Engineer: The target is bacterial small ribosomal subunit protein uS9: MAATNTNYGTGRRKSAVARVWIQPGEGKITINGREFAHYLGRPVLEILVKSPLVHLGMEGRWDVKATTKGGGITGQAGAIKLGISRALVEYDETLRKELRAGGFLTRDPRIKERKKYGRKKARRGFQFVKR

The starting nanobody, numbered sequentially along its chain, is: QVQLVESGGGSVQAGGSLRLSCAASGVISSILDMGWFRQAPGKQREFVAAINKLKGQTYYADSVKGRFTITRDNAKNTMYLQMDSLKPEDTAVYYCNALERLSPGSSYDYWGQGTQVTVSS

Structure prediction before any mutation:
Amino acid sequence: MAATNTNYGTGRRKSAVARVWIQPGEGKITINGREFAHYLGRPVLEILVKSPLVHLGMEGRWDVKATTKGGGITGQAGAIKLGISRALVEYDETLRKELRAGGFLTRDPRIKERKKYGRKKARRGFQFVKR
Amino acid sequence: QVQLVESGGGSVQAGGSLRLSCAASGVISSILDMGWFRQAPGKQREFVAAINKLKGQTYYADSVKGRFTITRDNAKNTMYLQMDSLKPEDTAVYYCNALERLSPGSSYDYWGQGTQVTVSS
């Protein structure tokens, strides 16, 4: 009988530390035992936490449990983002290049690496609706 | 593109067993993961089980852990869900799912048509 698994990653941002467990599921995200939107309190932080999954086109497929300590709420959201990204790489190593190219595998998101696949031209003049 | 065909659904009394199959065909070299979801009337679709292609790791929802077993036959490109100790709560339409990644930034979910499982008390 095969055992069930979770995939694990840690993240850091400023003084914040996160431990993150992921598994396939329905997109439920909890942080420190609370629903993530309630915990974070700000939509921009919700977007930040989900961004690795949105980047991969996998939103809604993963349940995420995170615990955090230290730092402020913004730092914690960044730490969780990195933890999710690292857990995804543990799940499937082939995701590493894409996550790294999007800046998801660095503690300081201001350190950017040029994308190495396909079209990468920066989008100035915000394009909101793109299919 | 990928086609998923489920089979093995049906009616069974509580405590019984069923085995679902999901055969994948088409361009399957980019399929990374396969799994099962289910949806009962009036409820949201929920995760049941998954198997990771690269590591063979299996994942189960808490409600089925210990009763359901997911396996994959790579030679037949077929995934199986063995369902034992079935309960009326397991009654639902079961959907096979596969995740394809063709290129960076491109992920696509494929879904089968669904197969009905009915567990009577």

Analyst: All structures and binding changes here are computed predictions, unconfirmed by measurement.

Engineer: What does K55Y/N97V do in the opening round?

Analyst: It is expected to hurt badly. In the starting design, our template, K55 in CDR2 hydrogen-bonds to the backbone of target E90, and N97 in CDR3 to target R61. Valine cannot make such a side-chain bond, but the variant has no reliable pose, and neither substitution can be singled out.

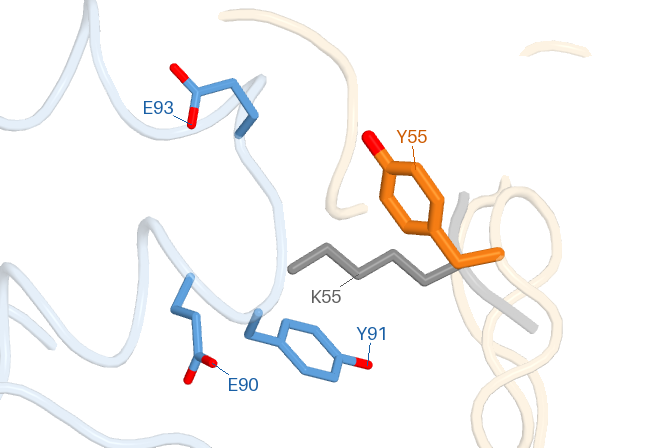
K55Y is overlaid on the template's pose near target E90 and Y91, with the old side chain gray, the new one orange and target residues blue. In every panel, a dashed line is a polar contact in that particular model; the text follows the consensus of the predictions, so the two can differ.

Engineer: What about Y59N, in CDR2?

Analyst: The variant is far less likely to bind, by the model. Y59 lies against target N5, N7, P24 and Y91 and hydrogen-bonds to N7. Asparagine bonds to the N5 backbone and keeps P24, but misses N7 and Y91, while binder T58 and Y60 lose backbone bonds. The ring's reach probably holds this patch together.

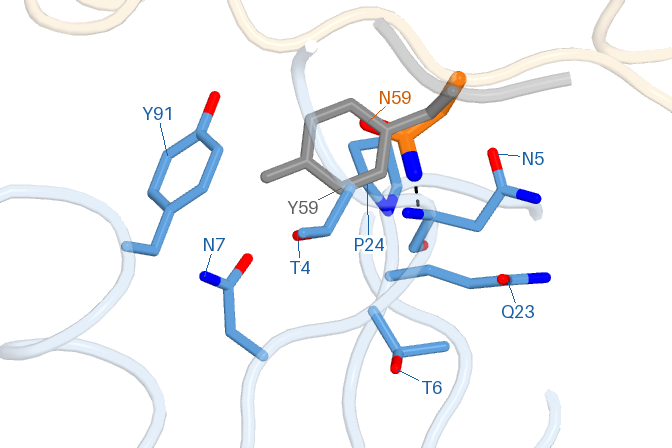
Y59N is shown with target N5, N7, P24 and Y91.

Engineer: And S107A, in CDR3?

Analyst: Predicted binding is essentially unchanged. Serine bonds to the backbone of target L56 and rests against G57, whereas alanine only grazes that stretch. The hydroxyl seems dispensable, though the template keeps it.

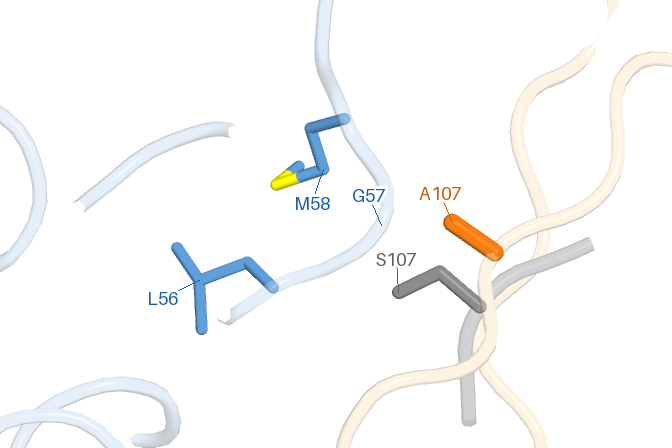
S107A is shown with target L56, G57 and M58.

Engineer: How does Y59H/G105S fare?

Analyst: The model expects it to hurt greatly. It replaces the central tyrosine and a CDR3 glycine whose backbone bonds to target E98. No dependable pose emerges. Losing the tyrosine could be enough, given Y59N, but serine's part is unknown.

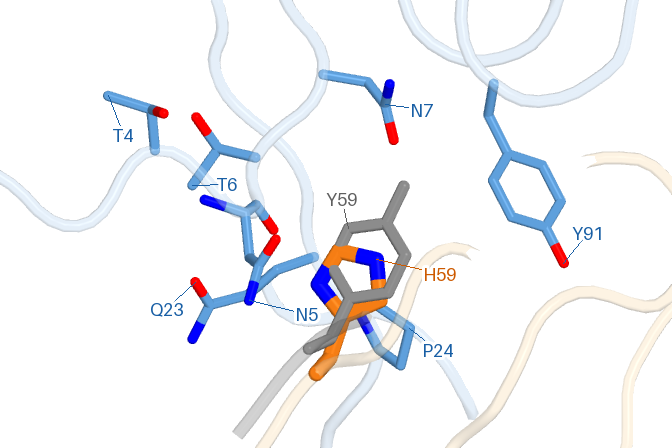
Y59H is shown with target N5, N7, P24 and Y91.

Engineer: What happens with N52Y?

Analyst: Binding becomes much less likely, by the model. N52 in CDR2 sits against target Y91 and hydrogen-bonds to its backbone. A bulky ring may not fit there, although without a credible pose that remains an inference.

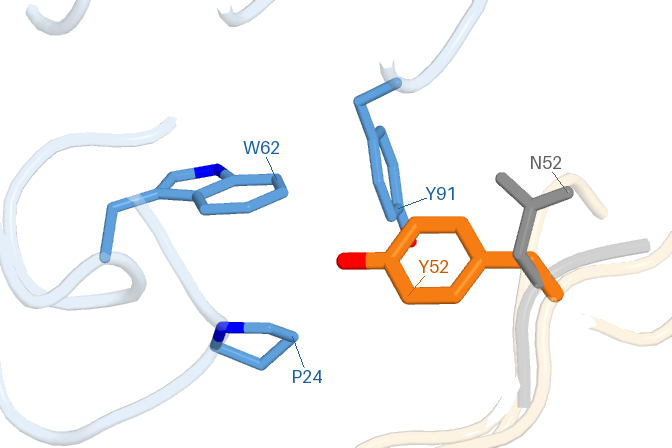
N52Y is overlaid on the template's pose near target P24, W62 and Y91.

Engineer: What comes of S30G/G105R?

Analyst: This pair is expected to help, and it becomes the template. Position 30 in CDR1 has no lasting target contact before or after. Arginine at 105 replaces glycine's backbone bond to target E98 with a salt bridge and packs against H55. Binder Q57 gains hydrogen bonds, while N52 loses its hold on target Y91. The charge pairing is a plausible cause, but S30G could also contribute through loop flexibility.

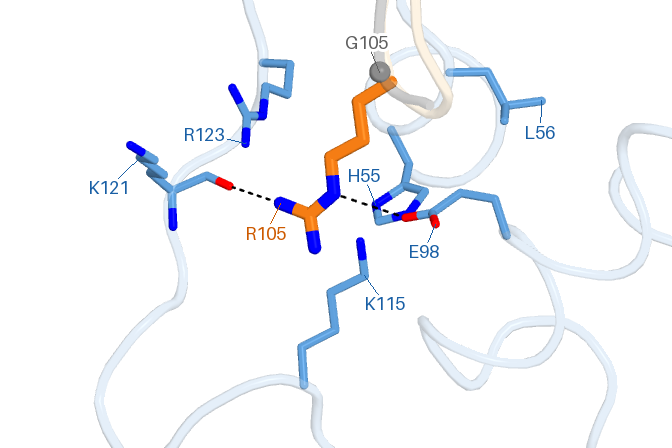
G105R is shown with target H55, L56 and E98.

Engineer: What does D33N do on that template?

Analyst: It is expected to help greatly, and it is carried forward. D33 in CDR1 has a salt bridge with target R61 and a hydrogen bond to Y91. Asparagine keeps only the hydrogen bond. Meanwhile, binder L32 shifts from target Y91 onto M58 and D92, and N52 regains its bond to the Y91 backbone. Perhaps a neutral amide costs less to bury than a carboxylate, outweighing the lost bridge.

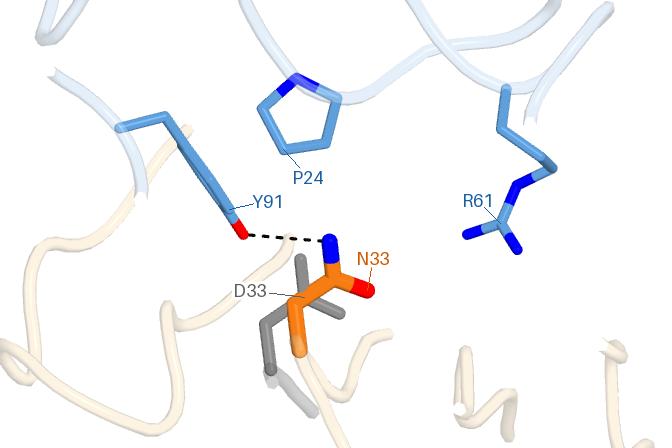
D33N is shown with target P24, R61 and Y91.

Engineer: How about L99Y, in CDR3?

Analyst: By the model, this design is much less likely to bind. Leucine packs against target R61. Tyrosine keeps that contact and adds M58 and a bond to the G57 backbone, but the pose shifts, and binder L32, K65 and R101 each lose a contact. The larger ring apparently gains its contacts at the expense of the wider fit.

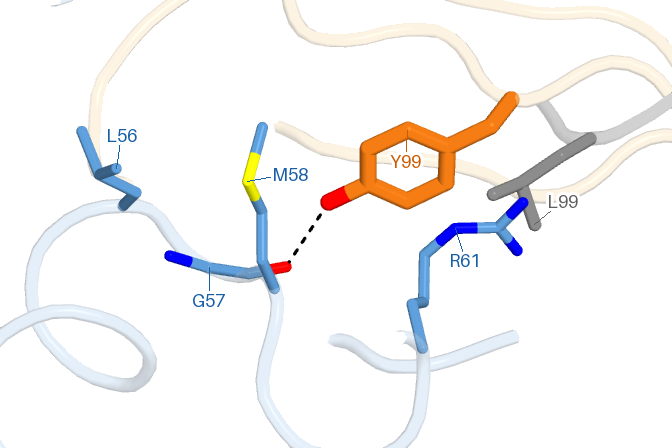
L99Y is shown with target G57, M58 and R61.

Engineer: And the combination N52S/L99Y?

Analyst: It is expected to hurt severely. Serine loses asparagine's backbone bond and scarcely reaches target Y91, while Y99 again lies against M58 and R61. Binder L32 loses its packing, and Y59 leaves target Y91. Since L99Y is predicted to be so harmful alone, serine's own effect is unclear.

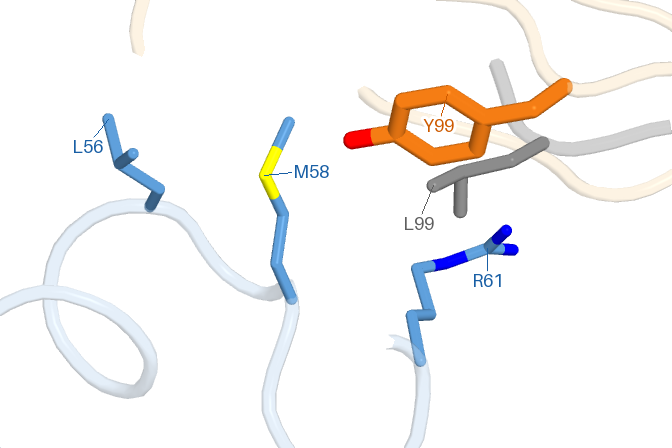
L99Y is shown with target L56, M58 and R61.

Engineer: What does the round with T58H/R105K give?

Analyst: The model sees no real change in binding, so the template stands. Histidine in CDR2 loses the bond from T58's backbone to target N5. Lysine still packs against target H55 and E98, with a backbone bond to G57 but no salt bridge. That bridge may be optional, unless the substitutions offset each other.

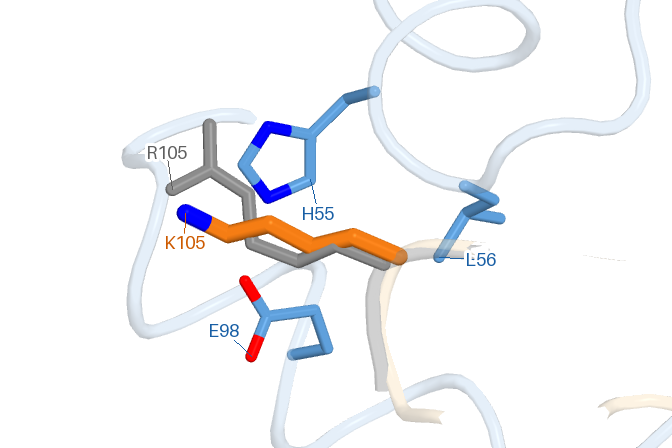
R105K is shown with target H55, L56 and E98.

Engineer: What about L54A?

Analyst: It is expected neither to help nor to hurt. This CDR2 leucine only brushes target D92 and T94, and alanine still brushes D92, so there seems little to lose. The template keeps leucine.

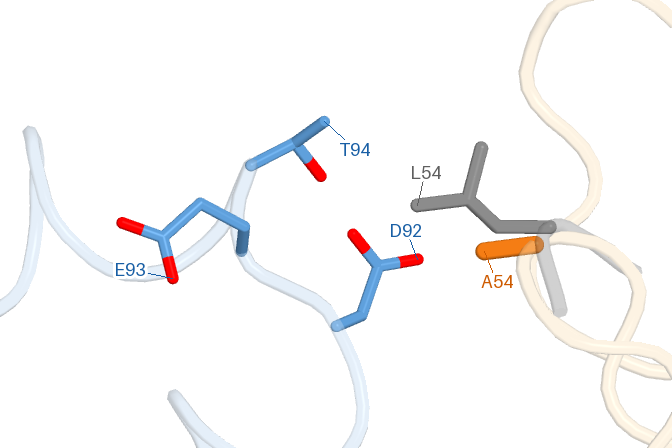
L54A is shown with target D92, E93 and T94.

Engineer: How does Q57N/S107D turn out?

Analyst: The pair makes binding far less likely, by the model, and leaves no trustworthy pose. In the template, Q57 only skims target N5 and N7, and S107 skims L56, G57 and M58. Such light contacts don't explain the drop. Aspartate might be unwelcome beside backbone carbonyls, but it isn't tested alone.

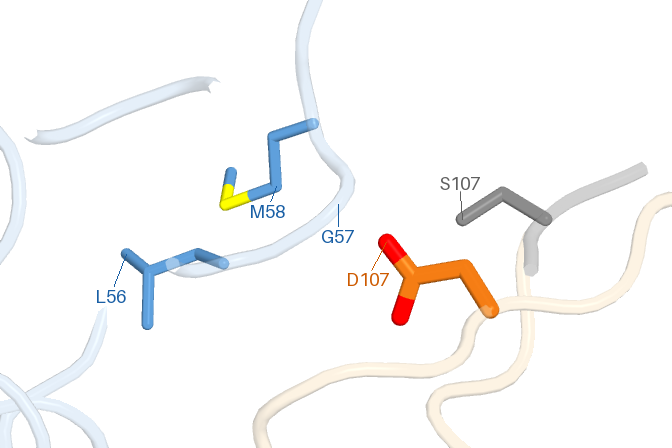
S107D is shown with target L56, G57 and M58.

Engineer: And T58F/R105E?

Analyst: This is expected to hurt. Phenylalanine preserves backbone bonding to target N5. Glutamate still packs against target H55, but puts a negative charge beside E98, where arginine makes a salt bridge. Repulsion is the likely explanation, though phenylalanine may share the responsibility.

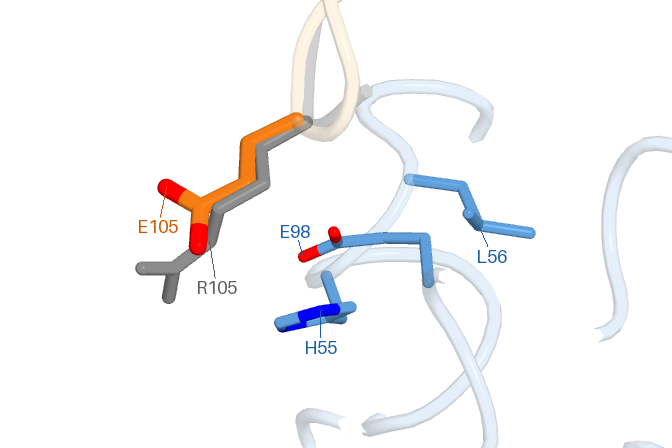
R105E is shown with target H55, L56 and E98.

Engineer: What follows from N33P/L54D?

Analyst: The model makes it much less likely to bind. Proline packs against target P24, W62 and Y91 but cannot make N33's hydrogen bond. Aspartate loses leucine's faint contacts near the acidic target D92. Binder L32 and L99 also lose packing. Either the missing bond or the added charge could be responsible.

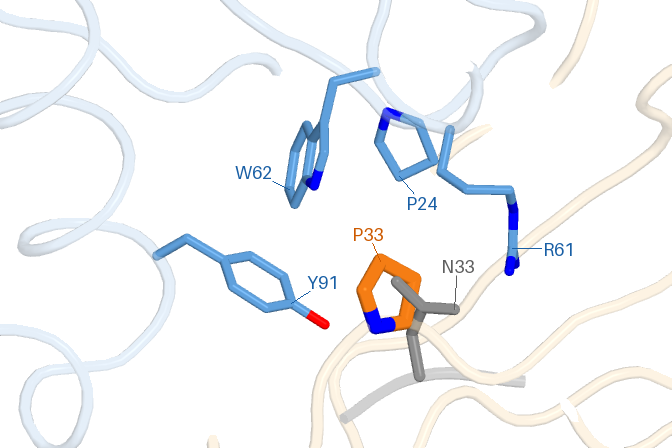
N33P is shown with target P24, W62 and Y91.

Engineer: What does I31V do?

Analyst: It leaves predicted binding about where it is. Neither side chain at this CDR1 position has a stable target contact, so removing a methyl group probably matters little. The template stays.

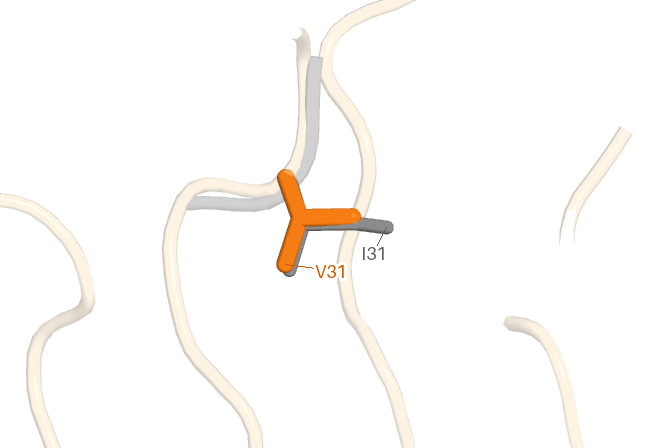
I31V is shown with no target residue close enough to draw.

Engineer: And Y59K/R101W?

Analyst: It is expected to do serious harm, and no convincing pose is found. It removes the tyrosine spanning target N5, N7, Q23, P24 and Y91. It also removes the CDR3 arginine that bonds to the backbone of target T94 and packs against L95. The tyrosine is suspect again, but tryptophan's effect can't be separated.

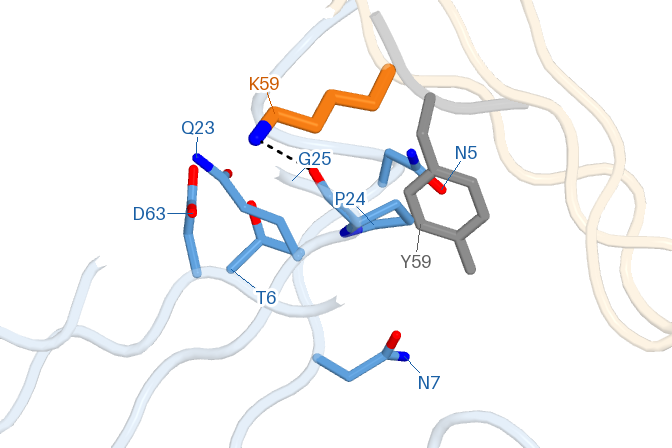
Y59K is shown with target N5, N7, Q23 and P24.

Engineer: Which design is best overall?

Analyst: The template carrying S30G/D33N/G105R, which the model finds far more likely to bind than the start, with a confidently predicted interface: QVQLVESGGGSVQAGGSLRLSCAASGVISGILNMGWFRQAPGKQREFVAAINKLKGQTYYADSVKGRFTITRDNAKNTMYLQMDSLKPEDTAVYYCNALERLSPRSSYDYWGQGTQVTVSS

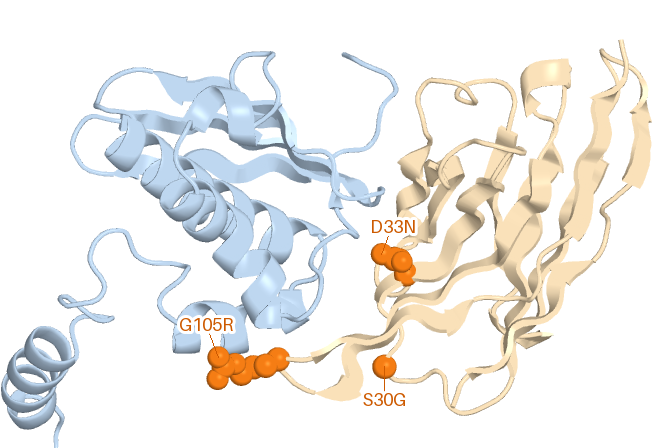
The final complex shows the target in pale blue, the binder in pale orange and side chains differing from the start as orange spheres.

Engineer: So what does this target want from a binder?

Analyst: Around target Y91, the predictions favor compact, neutral hydrogen-bonding side chains, namely asparagine at binder positions 33 and 52. They favor tyrosine at 59, spanning target N7, P24 and Y91, and leucine at 99 against target R61. Beside target E98, a positive side chain at 105 appears suitable, although that evidence comes from paired substitutions.

Binder F47 and A50 cover target P24, L32 meets M58 and D92, K55 and R101 bond to target backbone, and N97 and D109 engage R61, but none of these is tested alone. Positions 31, 54 and 107 tolerate smaller nonpolar residues.

The predictions argue against replacing Y59, putting tyrosine at 52 or 99, or returning to aspartate at 33. Less certainly, they discourage acidic residues at 54, 105 and 107.